Designing a minibinder for a Chloroflexota UPF0102 protein

The starting design is a 65-residue minibinder that rests two helices against its target, the UPF0102 protein BGO39_27430 from unclassified Chloroflexota.

Target sequence: MERRARKTLGNLGERLAAGKLTEMGYRIISTNWRCEIGELDIVAWHGDCLTFVEVRTRRGGRAGTPEESITPVKRQRLQNLVEAYLISHTELQDGKGQPPPCRVDLAAVEFEPGGKLVRLDLIENIIN

Starting design: MRKNRRAYRKLFYAIARYRVRRYRAAEGDAVTMDVGEKDDELYLVIRKDGEILNSMTGDDLFSDR

Structure prediction before any mutation:
């Protein structure tokens, strides 16, 4: 039971994040992109910056914030996924073979235990 | 699995080549790359003047974490 509820809540969190990004002027070009080493949740243009948005959904107050779930290991995994994405999308390179400016953002989504949305925030540039 | 191993090797080398280009763009042409497979483990080491700037193994990239 809890597995289905977590999957449903995560899917809702991703849909809410995508909606907020669109409202903020992001142009989403891919969702749930997968390769051999994992998945990127949302890939979008924000102006000339190619932005990879990690969506973290939390329910209740028992765990830390969505931000606190982004460990050094997860940061390295996200960086590897961004590299894999860029390697497979060479059409994004400029005339010198360089990728566009890139950024990884966090969409922090929090629900109350009863399912009410209480936070939907975008935190820019979570990988240094 | 054999199918996964071929795809993993291809991706690993693609990432290695991508990284060395990025490091050369940032650090100049003196950046070197040593990439290969030893004892069934993929490896990458990127150096400048003896200093390791970046390294990666197949386990680092493909381990379930």
């Amino acid at each position: 039971m809890e597995r289905r509820a977590r999957k449903t809540l995560g899917n809702l969190g991703e849909r809410l994040a995508a909606g907020k990004l669109t409202e903020m002027g992001y142009r989403i070009i891919s969702t749930n992109w997968r390769c051999e080493i994992g998945e990127l949740d949302i890939v979008a243009w924000h102006g000339d910056c190619l932005t990879f948005v990690e969506v973290r959904t939390r329910r209740g107050g028992r765990a830390g914030t969505p931000e606190e779930s982004i460990t050094p290991v997860k940061r390295q995994r996200l960086q590897n996924l961004v590299e894999a994405y860029l390697i497979s999308h060479t059409e994004l390179q400029d005339g010198k073979g360089q990728p566009p400016p890139c950024r990884v953002d966090l969409a922090a989504v929090e629900f109350e235990p009863g399912g009410k949305l209480v936070r939907l925030d975008l935190i820019e540039n979570i990988i240094n | 699995m054999r199918k996964n191993r071929r795809a993993y090797r291809k991706l690993f080398y693609a990432i290695a080549r991508y990284r060395v280009r990025r490091y050369r763009a940032a650090e100049g042409d003196a950046v070197t790359m040593d990439v290969g497979e030893k004892d069934d483990e993929l490896y990458l080491v990127i150096r400048k003047d003896g200093e390791i700037l970046n390294s990666m193994t197949g386990d680092d990239l493909f381990s379930d974490r």

Along the binder's first helix, Y8 and L11 meet the target loop bearing E36 and I37. Farther on, A14, I15 and Y18 gather around I87 on a target helix, R19 makes polar contacts with target N80 and E83, and R22 reaches target Q98 and P99. From the binder's second helix, L61 and F62 close in on target I37. All structures and outcomes here are computed, not measured, so real binding may differ.

1. What follows from Y18→F/R22→Q/D64→P? Y18 lies against target E83, L86 and I87, R22 hydrogen-bonds to target Q98 and touches P99, and the binder's loop residue D64 has no lasting partner. Prediction: The modelled interface improves, and this becomes the working design. F18 keeps the tyrosine's contacts and adds target P99, Q22 only grazes the target's G97 to P99 loop, and P64 remains free. Losing the hydroxyl may suit this largely nonpolar patch, though the edits cannot be credited separately.

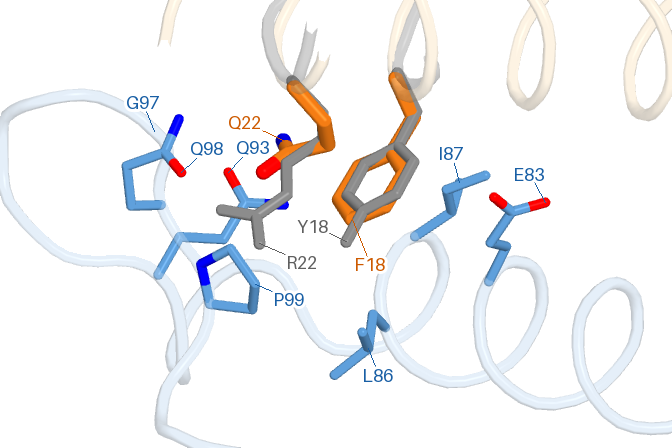
Y18→F/R22→Q near target E83, L86, I87, Q98 and P99, with old side chains gray, new ones orange and target residues blue. Throughout, dashed lines are the polar contacts of just the one model drawn; only those that persist from model to model count as bonds in the text.

2. How does Y8→E fare, replacing a first-helix ring that leans on target E36? Prediction: Predicted binding is much weaker, and the edit is dropped. The binder can no longer be placed reliably. Lost packing or repulsion between the glutamates might be responsible, although either could depend on the surrounding binder sequence.

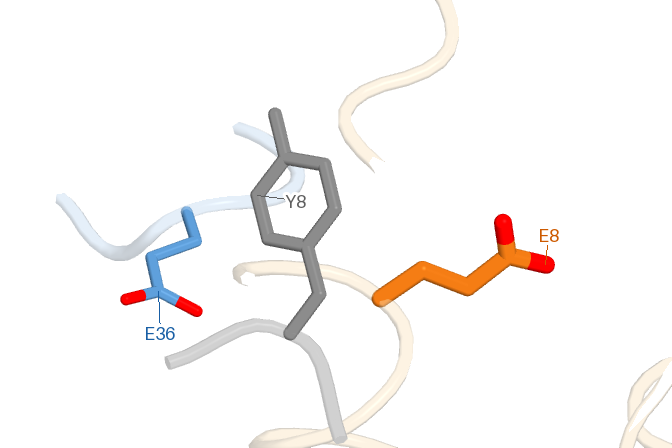
Y8→E beside target E36.

3. L44, on the binder's second strand, makes no regular contact with the target. What does L44→F do? Prediction: It is predicted to improve binding and joins the working design. F44 also stays off the target, while Q22 settles against target P99 and R19 loses its packing on target E83 but keeps the salt bridge. The contacts do not explain the gain well; the larger ring may act through the binder's own fold.

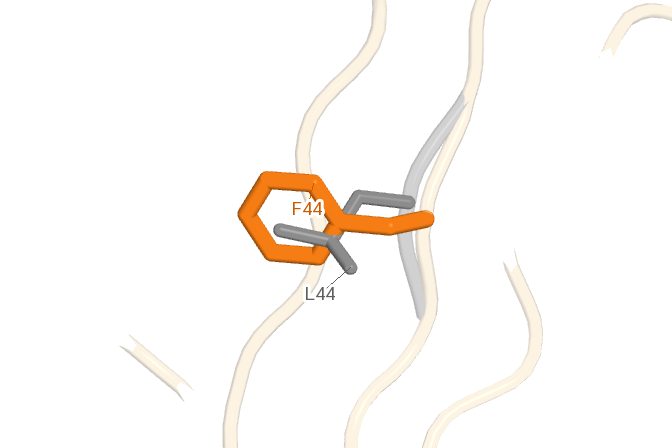
L44→F, with no target residue near enough to draw.

4. What comes of Y8→E/K48→L/D60→E? Y8 rests on target E36, whereas K48 in the binder's second strand and D60 in its second helix have no stable target contact. Prediction: The variant scores about level with the working design and is not adopted. None of the new side chains engages the target. E8 is tolerated in this setting, perhaps because of F44 or the accompanying edits.

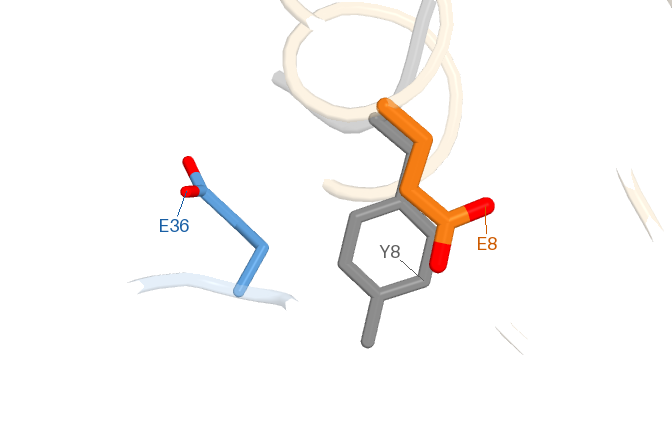
Y8→E and the neighboring target residue E36.

5. In the first helix, A7 brushes target E36 and I15 sits on target I87, while the backbone of the binder's terminal R65 hydrogen-bonds to target R77. How does A7→L/I15→V/R65→Q compare? Prediction: It scores below the working design and is set aside. L7 and V15 keep the old contacts, but Q65 only skims target V73 and R77. L11 loses target I37, although R19 regains its packing on target E83. The missing hydrogen bond and reduced nonpolar contact may both contribute.

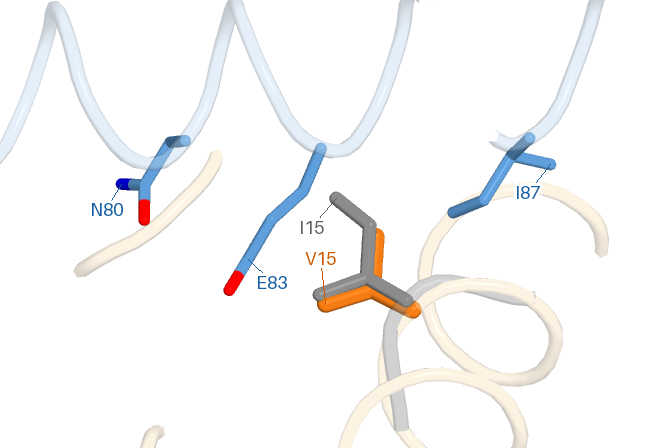
I15→V among target N80, E83 and I87.

6. What is the effect of A14→L/R19→F/F62→H? A14 touches target I87, R19 has a hydrogen bond to target N80 and a salt bridge to E83, and F62 covers target I37. Prediction: The variant is predicted to bind far more weakly and is discarded. No dependable bound arrangement emerges. Phenylalanine cannot reproduce arginine's polar bonds, leucine may crowd the alanine site, and histidine is a more polar neighbor for isoleucine, so any of these could matter.

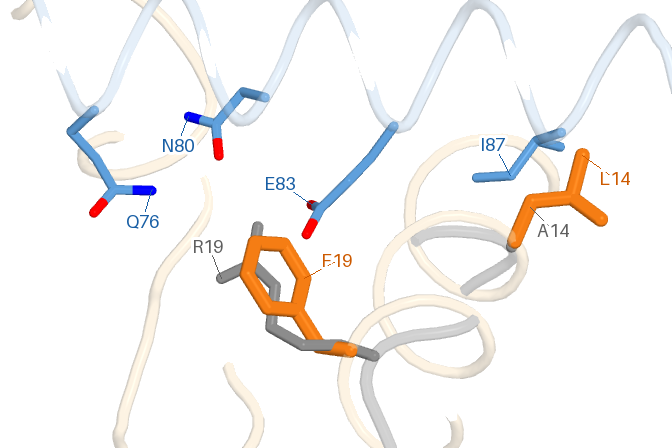
R19→F/A14→L overlaid on the earlier pose, near target Q76, N80, E83 and I87.

7. L61, in the second helix, lies against target I37 and N80. Does L61→M change anything? Prediction: Predicted binding is essentially unchanged, and the working design keeps leucine. M61 holds target I37 but not N80, while A7 moves against target E36. One medium-sized nonpolar side chain seems able to stand in for the other.

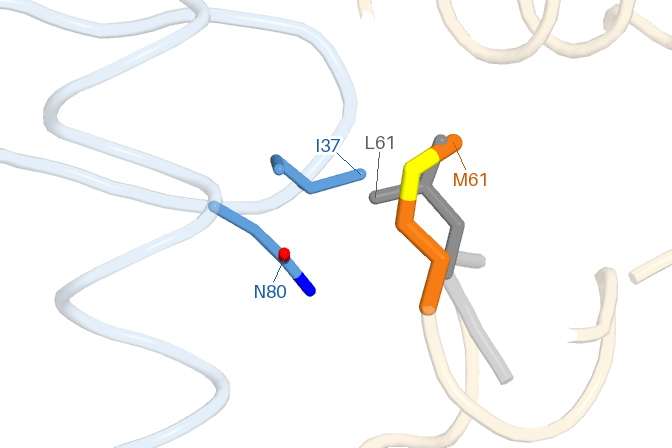
L61→M next to target I37 and N80.

8. How does the first helix respond to A14→G/R19→Y/Q22→H? A14 meets target I87, R19 bonds with target N80 and E83, and Q22 rests on target P99. Prediction: These edits are predicted to impair binding severely, and none is kept. The binder's position becomes uncertain. Glycine may loosen the helix, and tyrosine lacks the charge to pair with target E83, but each edit's share is unknown.

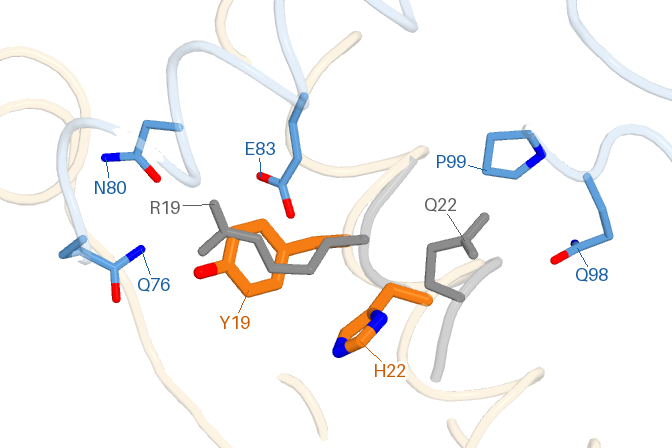
R19→Y/Q22→H superposed on the earlier pose, with target N80, E83, Q98 and P99.

9. What results from Y8→E/G58→T/L61→M? Y8 contacts target E36, G58 in the binder's second helix has no steady partner, and L61 touches target I37 and N80. Prediction: The variant is predicted to bind more tightly and becomes the working design. E8 and M61 preserve their predecessors' contacts, and T58 stays off the target. A7 gains target E36, L11 exchanges target E36 for A84, and M56 reaches target Q76. Neither Y8→E nor L61→M helps alone in earlier steps, so T58 or the combination may adjust how the binder sits.

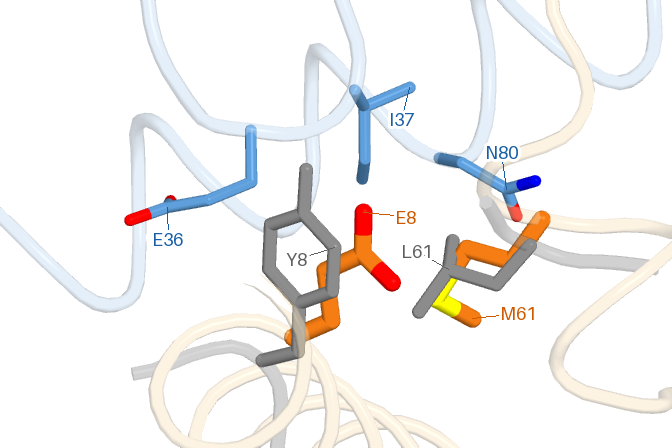
L61→M/Y8→E with target E36, I37 and N80.

10. The second-helix ring of F62 now lies across target E36 and I37. What happens with F62→M? Prediction: The modelled interface deteriorates sharply, so F62 stays. Methionine retains only target I37, and the binder's E8, L11 and M56 lose target E36, A84 and Q76, respectively. This single edit suggests that being nonpolar is not enough here: a broad, rigid ring may brace the binder against the target loop.

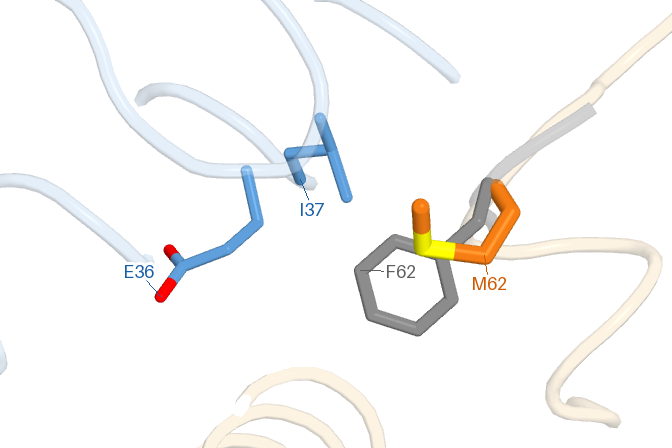
F62→M beside target E36 and I37.

11. Where does F18→Y/Q22→R/M61→F lead? F18 contacts target E83, L86, I87 and P99, Q22 also touches that proline, and M61 meets target I37 and N80. Prediction: The variant scores far below the working design, which stands. R22 recovers its hydrogen bond to target Q98, and F61 adds a backbone hydrogen bond to target R77. However, Y18 misses target P99, and L11, M56 and F62 lose target A84, Q76 and E36, respectively. The added hydrogen bonds apparently do not offset the disturbed packing.

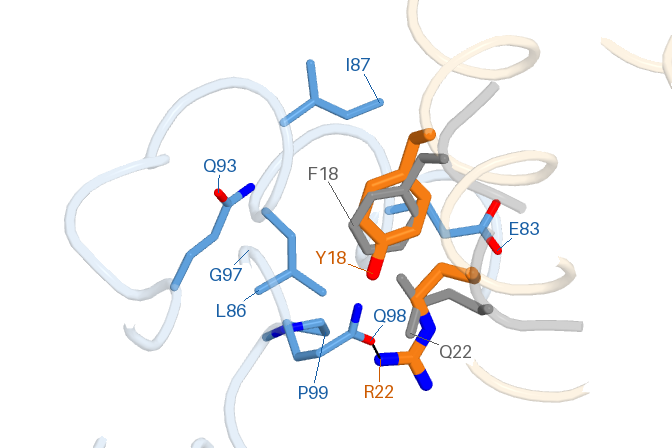
F18→Y/Q22→R near target E83, L86, I87, Q98 and P99.

12. A25, on the first helix, only just reaches target Q98. What does A25→Y bring? Prediction: Predicted binding stays about the same, and the edit is not carried forward. Tyrosine rests against target Q98, but F18 loses target P99. The gain and loss on this target loop may cancel.

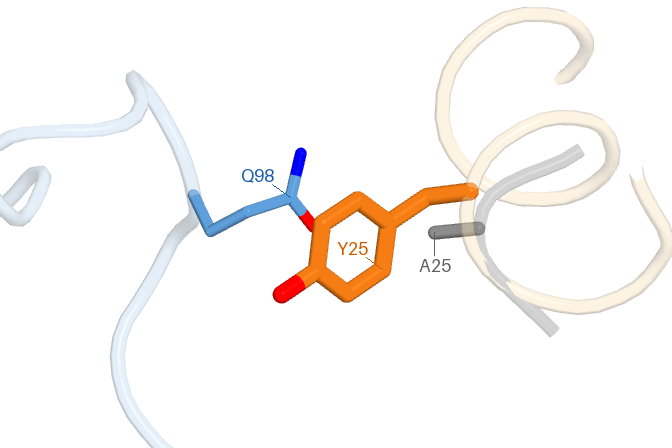
A25→Y next to target Q98.

13. How does L11→V/F18→V/R21→D perform? In the first helix, L11 bridges target I37 and A84, F18 covers the patch around target L86 and I87, and R21 grazes target Q93, G97 and Q98. Prediction: The set is predicted to impair binding greatly and is rejected. No trustworthy placement remains from which to read contacts. Valines are smaller and less suited to helices, so they may underfill both nonpolar sites; the charge reversal could also contribute.

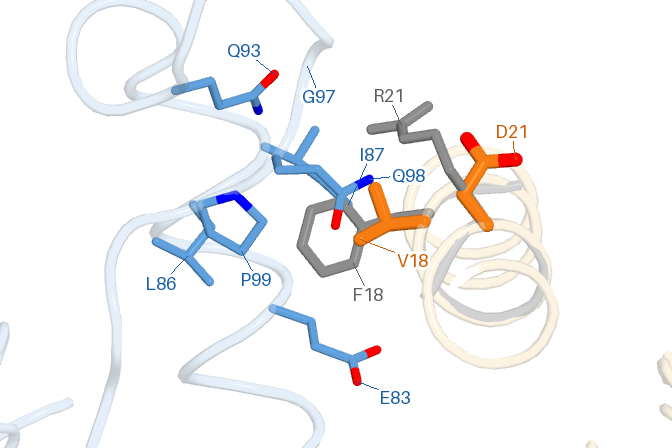
F18→V/R21→D laid over the earlier pose, with target L86, I87, Q93, Q98 and P99.

14. L11 sits on target I37 and A84, Q22 touches target P99, and P64 makes a backbone hydrogen bond to target R77. What follows from L11→F/Q22→R/P64→E? Prediction: Predicted binding is far weaker, and the working design is retained. F11 spreads over target C35, E36, I37 and A84, but R22 and E64 make only glancing contact. The binder's A7 and E8 lose target E36, and M61 loses target N80. The bulky ring may displace its neighbors, and removing proline may slacken the binder's tail.

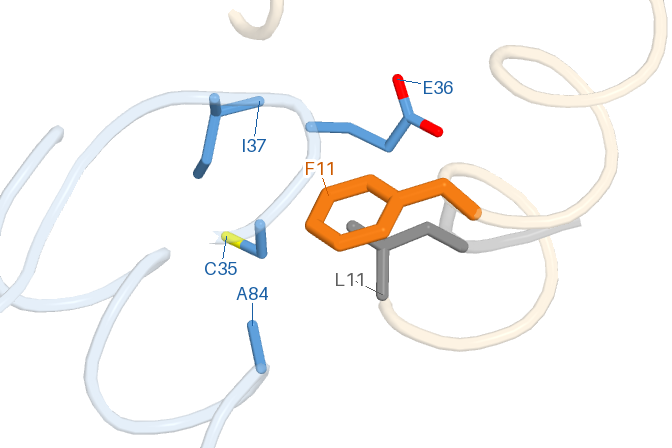
L11→F among target C35, E36, I37 and A84.

15. What does L11→A/D60→L/F62→Y do? L11 touches target I37 and A84, D60 skims target Q76, and F62 lies on target E36 and I37. Prediction: It scores well below the working design, a large loss, and is dropped. L60 and Y62 form backbone hydrogen bonds to target N80 and R77, respectively, but A11 scarcely reaches target I37. E8 and Y62 lack contact with target E36, I15 loses target I87, and F18 loses target P99. Reduced packing along the first helix is a plausible cause, though no edit is isolated.

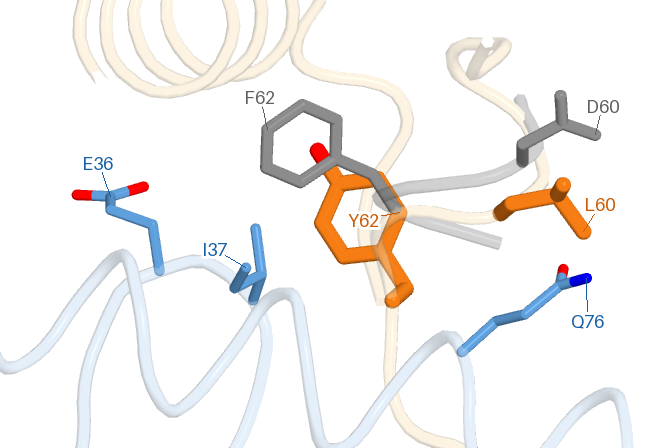
F62→Y/D60→L near target E36, I37 and Q76.

16. F18 spans target E83, L86, I87 and P99, A25 brushes target Q98, and M56 on the binder's third strand meets target Q76. How does F18→L/A25→L/M56→L fare? Prediction: The modelled interface deteriorates greatly, and the edits are left behind. L18 reaches only target E83 and L86, L25 has no lasting contact, and L56 adds target N80. Meanwhile, M61 loses target N80, and the binder's A7 and E8 lose target E36. Leucine may be too small to cover the ring's patch, although the other edits could share responsibility.

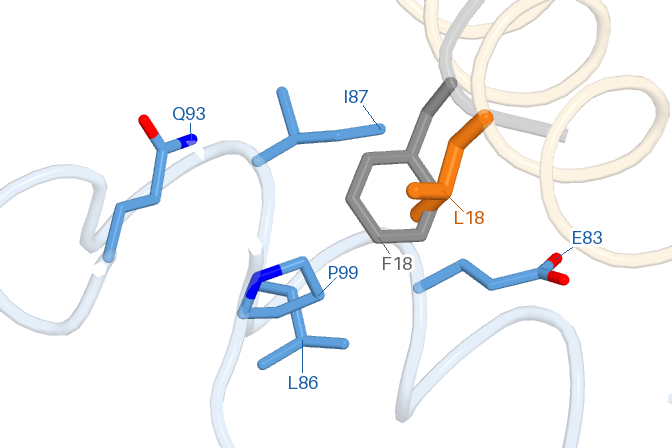
F18→L with target E83, L86, I87, Q93 and P99.

17. What comes of F18→P/R19→E/M56→E? F18 lies over target L86, I87 and their neighbors, R19 bonds with target N80 and E83, and M56 touches target Q76. Prediction: The variant is predicted to bind much more weakly and is not kept. Its position on the target is unresolved. Proline probably distorts the first helix, and E19 would put a negative charge opposite target E83.

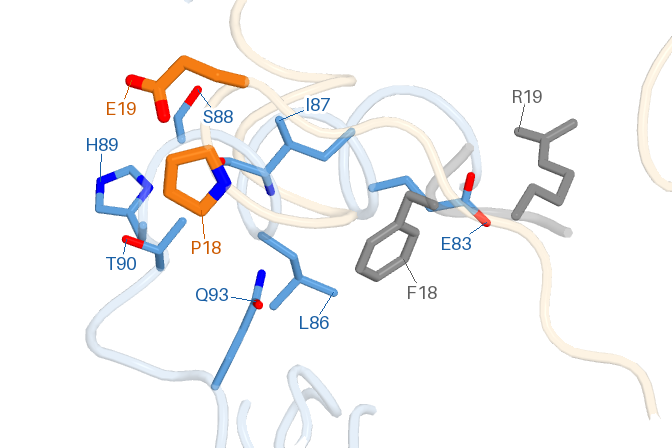
F18→P/R19→E overlaid on the earlier pose, near target E83, L86 and I87.

The best design is the one from step 9, carrying Y8→E/Y18→F/R22→Q/L44→F/G58→T/L61→M/D64→P. It scores far above the start, and its interface is modelled with confidence.

Final design: MRKNRRAERKLFYAIARFRVRQYRAAEGDAVTMDVGEKDDELYFVIRKDGEILNSMTTDDMFSPR

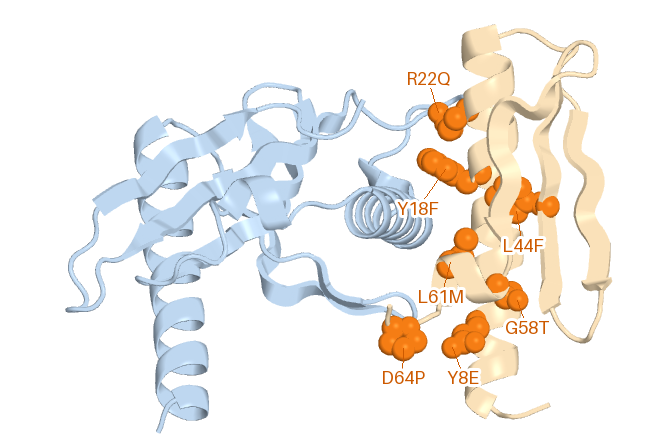
The final complex, with the target pale blue, the binder pale orange and side chains that differ from the start as orange spheres.

The predictions favor a binder that covers two nonpolar patches on this target. Around target I37, they favor phenylalanine at binder position 62, the preference best supported by a single edit, together with leucine at 11 and methionine or leucine at 61. Around target L86, I87 and P99, they favor phenylalanine at binder position 18, flanked by A14, I15 and Q22. Between the patches, a positive R19 pairs with target E83 and hydrogen-bonds to N80. These first-helix preferences come from combined edits and are less certain.

At the margins, M56 rests on target Q76, and the backbone of binder S63 and P64 hydrogen-bonds to target R77. F44 appears to help indirectly, while the effect of E8 depends on its setting. The predictions argue against combinations that shrink F18, make L11 much larger or smaller, remove the positive charge of R19, or put glycine or proline into the first helix. They also disfavor replacing F62 or gaining new contacts at the expense of packing on the two patches.